The target is a tail fiber assembly protein from Enterobacteriaceae, or possibly one domain of it. Its binding site combines a loop, neighboring strands and a helical face.

Target sequence: MHILTLGHNNPRGYKFEDGQLIAPTSEELEQIQKMDTTSAAELKKATLKSAADAEISWRQDAVDAEIATAEEAAALSEWKKYRALMIRIKTDAASYIDWPISLMVGN

Starting binder, a 94-residue minibinder: SPREIIREIRDLIRFFRRFIRAAKGNPLGLLIAFEIIAKAFDFVISVILNADGYSPEEKRELADLFNELDRASDDLQRVTQDFLRRARRRSRRQ

The predicted pose of the binder on its target:
């Protein structure tokens, strides 16, 4: 089905036609919610990956310069594992996503 | 008052368009923009559905503002899909 032939892409699906505010059909609302859920998951994935990239970047620099502490090197390994798990998440599924737990809460 | 509400909606739309520009290429900013646009639609829809005290001219202005918000939403969708398309390409190249 070509979504572009159904009209607007606003998040509530309402349309203004002939001076009347028209509510979306159940089919339209379902498609909007599916698209929004997928897009939100992809944006969350990109956000968490970007944060992980930042945590990895400076720790990798410290390791490469041979000035990393043991703690920094260990955290680097954990952040790399986290990023790898994050990259593997499939965001096009309709089902529950199990987001990996990061060091960010404690750090 | 109706005129104050109309001005608030107009100001909200202008703010949102600036926010999209600033959020371009930033996935957290885009996520926030989706939350903002959803709440903006809830507000504008509520105003239109409860517009008993609005003049015909003011109702026409509300309709125009709804269409402006709808266009801003289309812009957000386009910017977001462009970002995600580029992010998917970078993952395949790396």
């Amino acid at each position: 089905m070509h979504i572009l032939t159904l009209g607007h892409n606003n998040p509530r699906g309402y349309k203004f036609e002939d001076g009347q505010l028209i509510a979306p059909t159940s089919e339209e609302l379902e498609q909007i919610q599916k698209m929004d859920t997928t897009s939100a998951a992809e944006l969350k994935k990109a956000t968490l990956k970007s944060a992980a990239d930042a945590e990895i970047s400076w720790r990798q620099d410290a390791v490469d310069a041979e000035i990393a502490t043991a703690e920094e090197a260990a955290a680097l390994s954990e952040w790399k594992k986290y990023r790898a798990l994050m990259i593997r998440i499939k965001t096009d599924a309709a089902s529950y996503i199990d987001w990996p737990i990061s060091l960010m809460v404690g750090n | 008052s109706p005129r104050e509400i109309i001005r608030e909606i107009r100001d909200l739309i202008r703010f949102f368009r600036r926010f999209i520009r600033a959020a371009k290429g930033n996935p957290l900013g885009l996520l926030i923009a989706f939350e903002i646009i959803a709440k903006a639609f809830d507000f504008v829809i509520s105003v239109i559905l409860n517009a008993d005290g609005y003049s015909p001219e003011e109702k026409r202005e509300l309709a125009d503002l709804f269409n402006e918000l709808d266009r801003a939403s289309d812009d957000l969708q386009r910017v977001t899909q462009d970002f995600l398309r580029r992010a998917r390409r970078r993952s395949r190249r790396q």

The binder's second and third helices lie across the target's loop around Pro11, its strand residues Phe16 and Leu21, and its helix around Leu43. All structures and binding effects described here are computed predictions, not laboratory measurements. Each design changes the template, meaning the best binder so far, and replaces it only if predicted to be better.

## Design 1: position 66

With Phe66→Leu, the binder may well bind about as before. On helix 3, phenylalanine rests against target Tyr14, Phe16 and Leu21, which leucine only grazes. The binder shifts, trading contacts elsewhere in a way that may compensate. The template keeps Phe66.

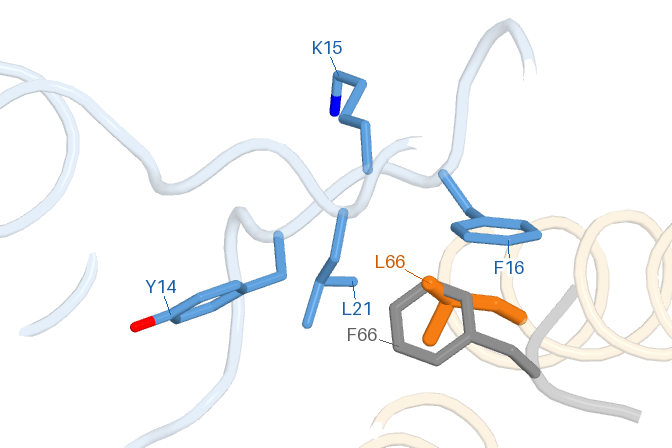
Phe66→Leu beside target Tyr14, Lys15, Phe16 and Leu21, with the old side chain gray, the new one orange and target residues blue. Here and below, any dashes link polar atoms that lie close in one sampled model; some don't hold up in repeat predictions, and the text doesn't count them.

## Design 2: positions 41 and 88

Phe41→Leu + Arg88→Val — predicted effect: unfavorable for binding. On helix 2, Leu41 keeps target Pro11 but exchanges Asn10 for Arg12. On helix 3, Val88 gives up the salt bridge to target Glu42. Either change could be responsible.

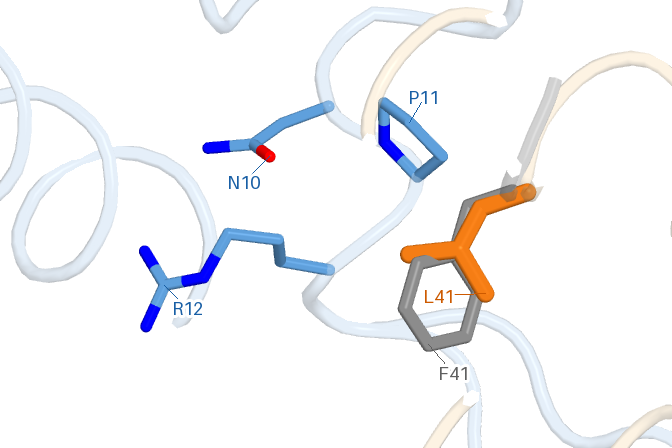
Phe41→Leu beside target Asn10, Pro11 and Arg12.

## Design 3: positions 34 and 70

The modelled interface after Phe34→Tyr + Asp70→Glu is less stable. Tyr34 still meets target Leu43. The longer Glu70 retains the hydrogen bond to target Asn10 but loses that to His8, suggesting a poorer fit to the loop.

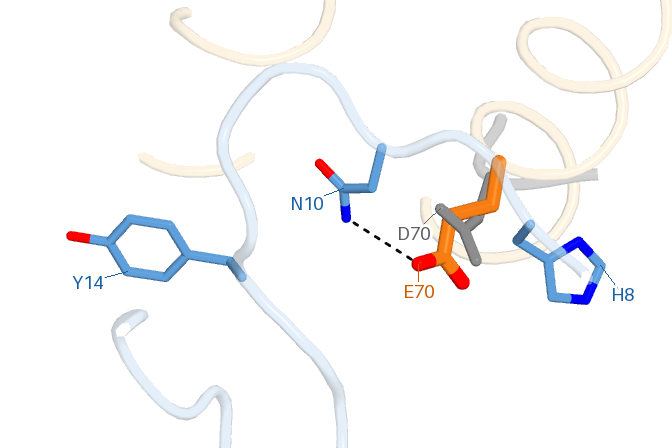
Asp70→Glu near target His8, Asn10 and Tyr14.

## Design 4: positions 41 and 42

With Phe41→Tyr + Asp42→Ser, the binder is expected to bind less avidly. Tyr41 touches target Pro11 and Arg12 instead of Asn10 and Pro11. Uncharged Ser42 cannot keep the salt bridge to target Arg12, a likely part of the cost.

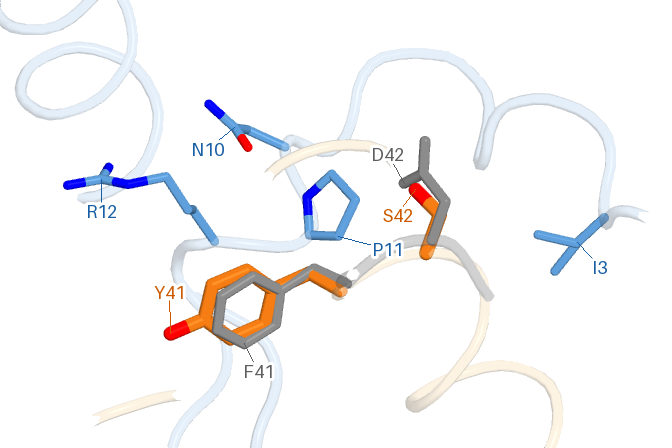
Phe41→Tyr + Asp42→Ser with target Asn10, Pro11 and Arg12.

## Design 5: position 30

Leu30→Met — predicted effect: neutral for binding. Both hydrophobic side chains reach from helix 2 to target Leu43 and appear to do the same job. Leu30 stays.

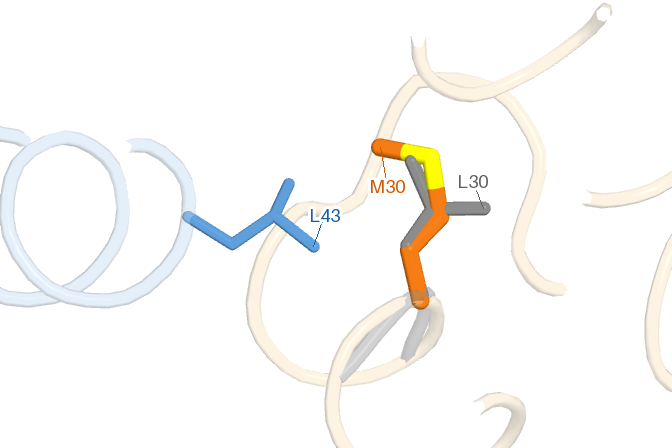
Leu30→Met beside target Leu43.

## Design 6: positions 30 and 66

The interface after Leu30→Phe + Phe66→Tyr is predicted to be less stable. Added bulk could crowd target Leu43 or the patch around target Phe16, but the binder cannot be placed reliably, so its new contacts are unknown.

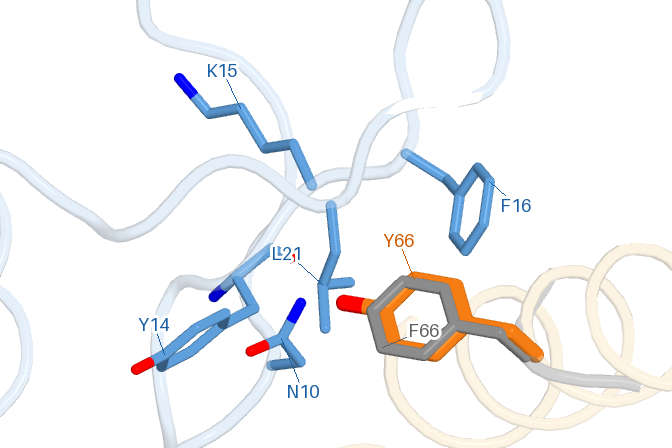
Phe66→Tyr, laid onto the template's pose, with target Tyr14, Phe16 and Leu21.

## Design 7: positions 31 and 41

With Leu31→Ala + Phe41→Trp, predicted binding weakens. Alanine removes much of the side chain that covers target Ala40 and Leu43, while tryptophan may be too large beside target Pro11. Without a dependable structure, both explanations are tentative.

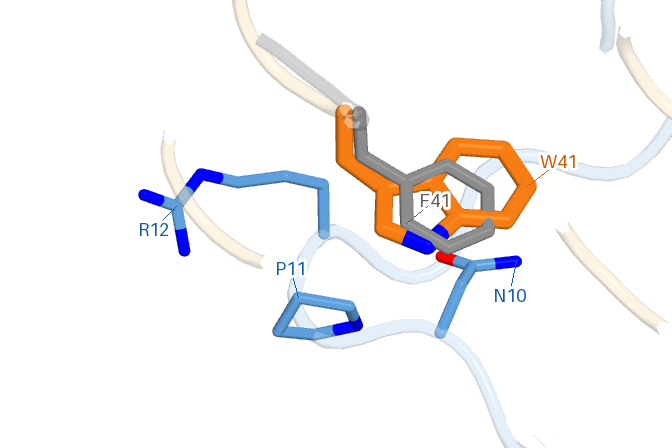
Phe41→Trp near target Asn10, Pro11 and Arg12.

## Design 8: positions 28 and 45

Leu28→Phe + Ile45→Leu — predicted effect: strongly unfavorable for binding. In the template's helix 2, Leu28 makes a backbone hydrogen bond with target Thr47, and Ile45 nestles against target Arg12, Tyr14 and Leu21. Side-chain shape may matter at either spot, though the variant's placement is uncertain.

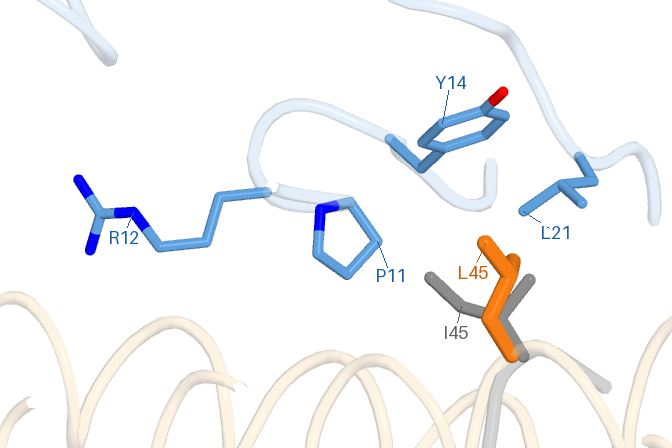
Ile45→Leu among target Pro11, Arg12, Tyr14 and Leu21.

## Design 9: positions 66 and 81

After Phe66→Arg + Gln81→His, the computed interface is far less stable. No clear binding arrangement emerges. Arginine brings charge to a largely hydrophobic patch, a plausible penalty, but replacing Gln81 could also matter, although it only brushes target Ser39.

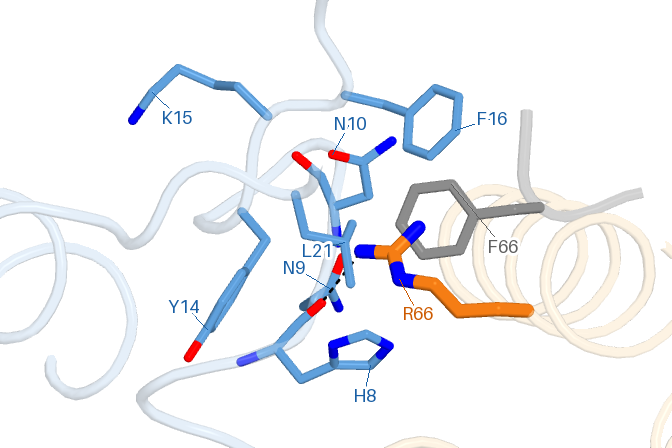
Phe66→Arg with target Tyr14, Lys15, Phe16 and Leu21.

## Design 10: positions 38 and 74

With Ala38→Leu + Asp74→Glu, the binder is predicted to bind more avidly. On helix 2, Leu38 keeps alanine's contact with target Pro11 and extends to Arg12. On helix 3, Glu74 lies against target Asn9, which aspartate scarcely reaches. Extra length toward the loop may help at either position, and both changes enter the template.

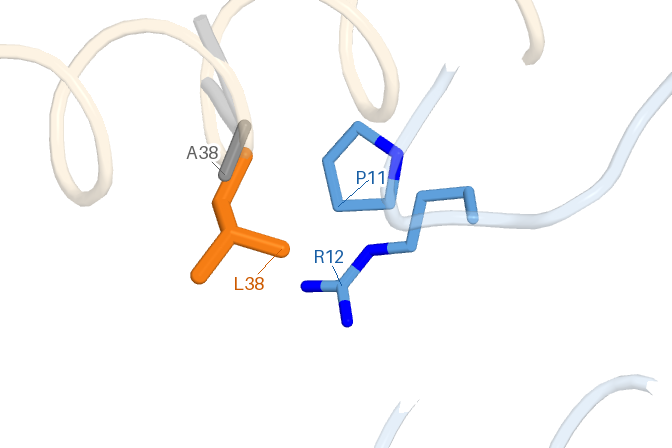
Ala38→Leu beside target Pro11 and Arg12.

## Design 11: positions 66 and 88

Phe66→Ala + Arg88→His — predicted effect: strongly unfavorable for binding. Alanine removes the ring spanning target Tyr14, Lys15, Phe16 and Leu21, and shorter, mostly neutral histidine is a poor salt-bridge partner for target Glu42. Both ends of the interface may loosen, though no trustworthy structure confirms it.

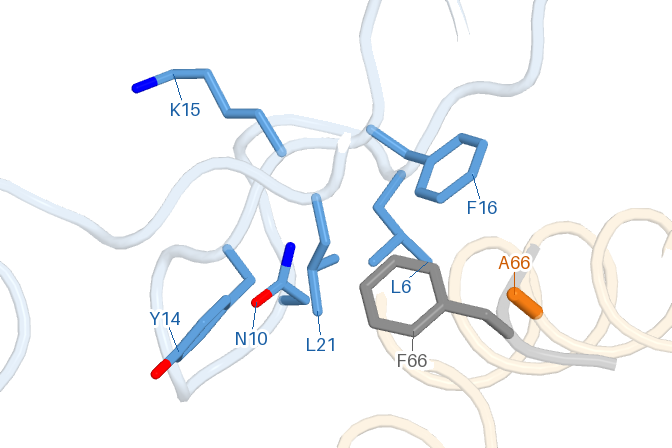
Phe66→Ala near target Tyr14, Lys15, Phe16 and Leu21.

## Design 12: positions 48 and 84

The modelled interface after Ile48→Phe + Leu84→Arg is less stable. Phe48 meets target Phe16 and Leu21 as isoleucine does. Arg84 gives up leucine's contact with target Leu43 but gains a hydrogen bond to Ser39 and a salt bridge to Glu42. These contacts do not readily explain the decline.

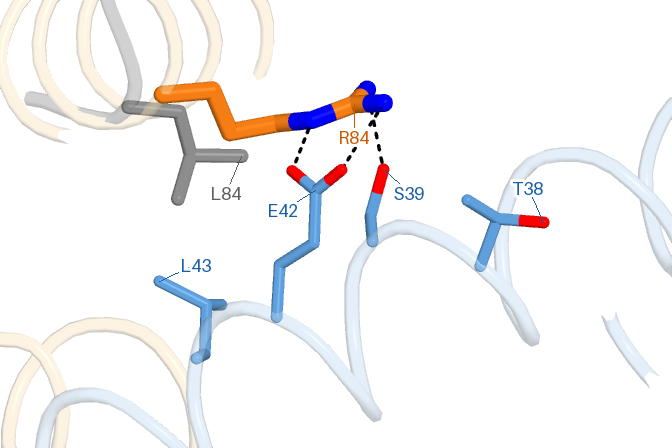
Leu84→Arg with target Ser39, Glu42 and Leu43.

## Design 13: position 81

With Gln81→Val, the binder is expected to bind far less avidly. Gln81 touches target Met1 in this template, and the variant has no reliable placement. That contact hardly explains so large a loss; valine's weak helix preference or lack of a polar group may contribute.

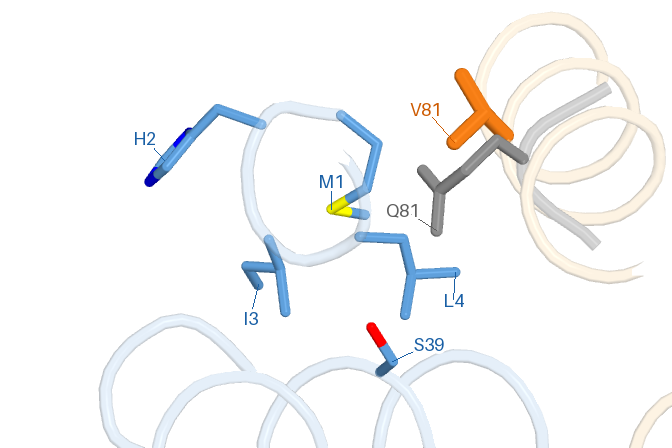
Gln81→Val near target Met1, His2, Ile3, Leu4 and Ser39.

## Design 14: positions 38 and 73

Leu38→Ile + Ser73→Val — predicted effect: strongly unfavorable for binding. Leu38 covers target Pro11 and Arg12, while Ser73 touches target Asn10 and hydrogen-bonds to the Asn9 backbone. The new contacts are uncertain, but valine lacks the hydroxyl, and both replacements branch near the backbone, which may fit the loop poorly.

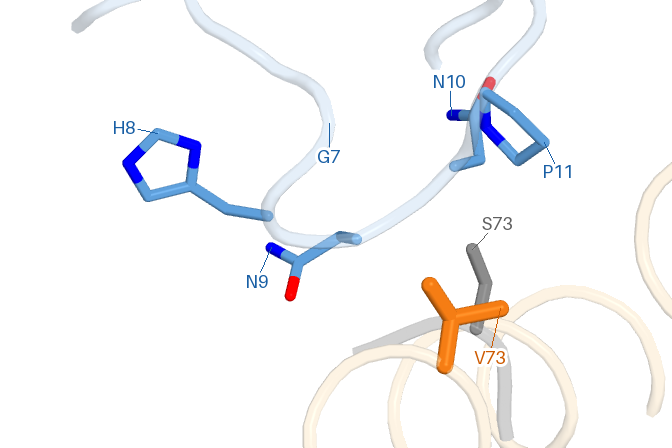
Ser73→Val beside the target loop from Gly7 to Pro11.

## Design 15: positions 77 and 88

After Gln77→Leu + Arg88→Glu, the interface is predicted to be far less stable. Gln77 has no consistent target partner, whereas Arg88 pairs with target Glu42. Repulsion between glutamates is a reasonable suspect, although the complex is poorly defined and Leu77 may share the blame.

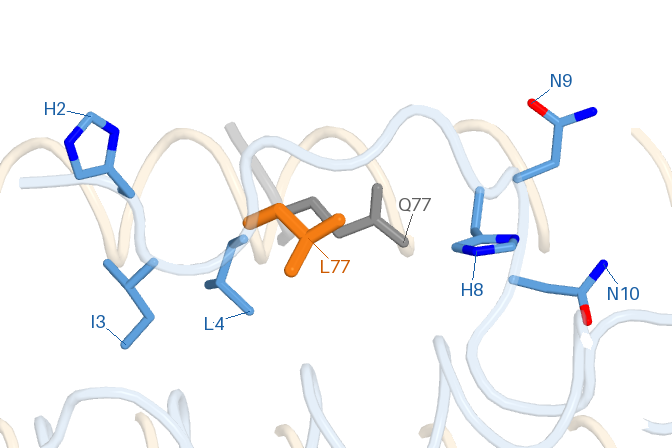
Gln77→Leu near target His8, Asn9 and Asn10.

## Design 16: position 37

With Ile37→Asn, predicted binding strengthens. Both residues touch target Pro11 from helix 2, but nearby binder Phe34 now also reaches target Asp36 and Ser39. The benefit may therefore come indirectly, from how the helix settles. Asn37 joins the template.

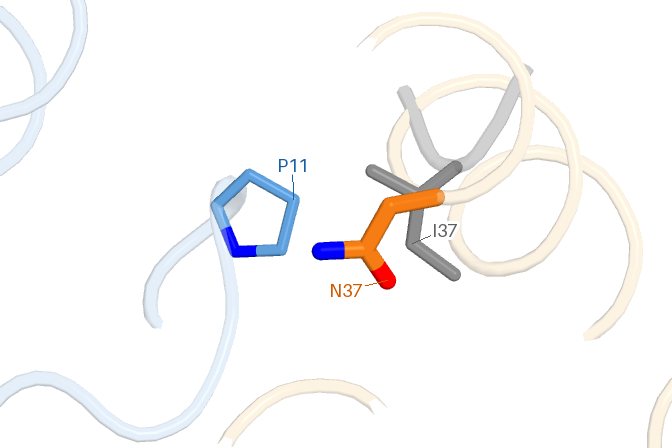
Ile37→Asn beside target Pro11.

## Design 17: positions 66 and 77

Phe66→Leu + Gln77→His — predicted effect: unfavorable for binding. Leu66 retains only target Phe16 from the ring's broad patch. Gln77 touches target His8 in this template, while His77 hydrogen-bonds to target Asp36. Binder Leu38, Asp70 and Ser73 also lose loop contacts. Thinner packing may be the cause, but Leu66 alone is tolerated in the starting binder, so it cannot be singled out.

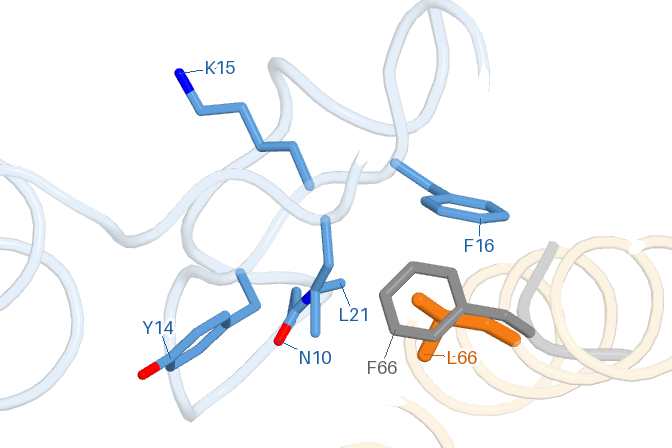
Phe66→Leu with target Tyr14, Lys15, Phe16 and Leu21.

## Design 18: positions 41 and 77

The computed interface after Phe41→Thr + Gln77→Arg is more stable. Thr41 keeps target Asn10 and Pro11 and adds Arg12. Arg77 leaves target His8 to hydrogen-bond with the Asn9 backbone, lie against Met35 and form a salt bridge with Asp36. Binder Asp70 gains hydrogen bonds to the loop backbone as Ser73 loses its own. Arginine's link between loop and helix plausibly helps, though neither change is tested alone. Both are kept.

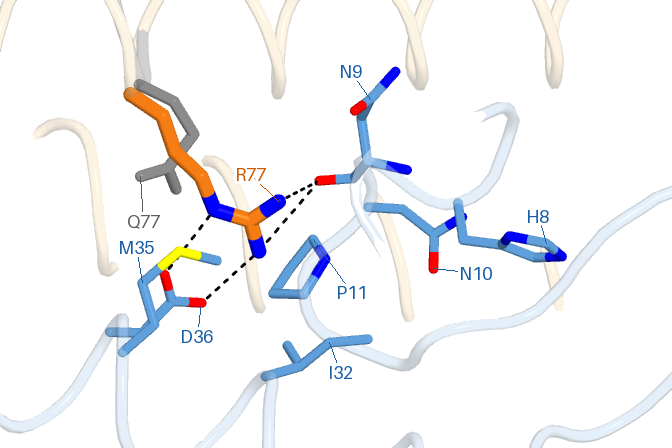
Gln77→Arg with target His8, Asn9, Met35 and Asp36.

## The resulting binder

Design 18 is the best overall and is predicted to bind far better than the start. It carries Ile37→Asn + Ala38→Leu + Phe41→Thr + Asp74→Glu + Gln77→Arg.

Final sequence: SPREIIREIRDLIRFFRRFIRAAKGNPLGLLIAFEINLKATDFVISVILNADGYSPEEKRELADLFNELDRASEDLRRVTQDFLRRARRRSRRQ

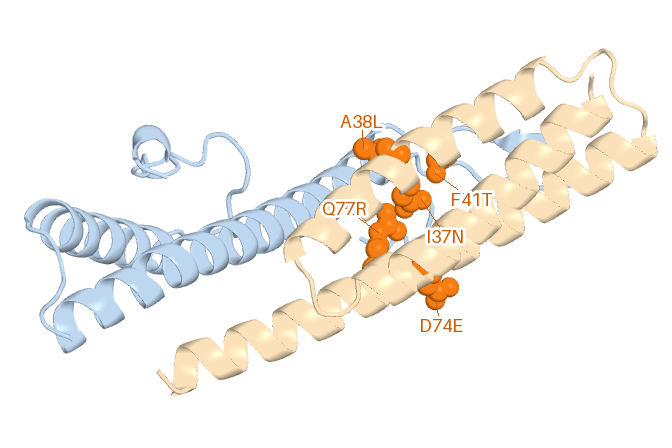
The final complex, with the target pale blue, the binder pale orange and side chains that differ from the start as orange spheres.

## What this target wants

The predictions favor close coverage of the target loop from Asn9 to Arg12. Binder helix 2 supplies polar Asn37, hydrophobic Leu38 and compact Thr41. Helix 3 supplies hydrogen-bonding Asp70, small Ser73, longer Glu74 and positively charged Arg77, which also reaches target Asp36. Of the retained changes, only Asn37 shows its benefit in isolation.

On either side, the favored binder keeps hydrophobic contacts: its Ile45, Ile48 and Phe66 face the target's strands, and its Leu30, Leu31, Phe34 and Phe83 surround target Leu43. Methionine is tolerated at binder position 30. Binder Asp42 and Arg88 complement the charges of target Arg12 and Glu42, respectively.

The clearest single change to avoid is Gln81→Val; the glutamine hydrogen-bonds to target Ser39 in the final model. Less certainly, since the evidence comes from paired changes, the predictions disfavor removing the salt bridges at binder positions 42 and 88, placing alanine or arginine at 66, and enlarging the ring at 41. Leucine and isoleucine should not be assumed interchangeable at 38 or 45, and added polar bonds do not by themselves ensure better predicted binding.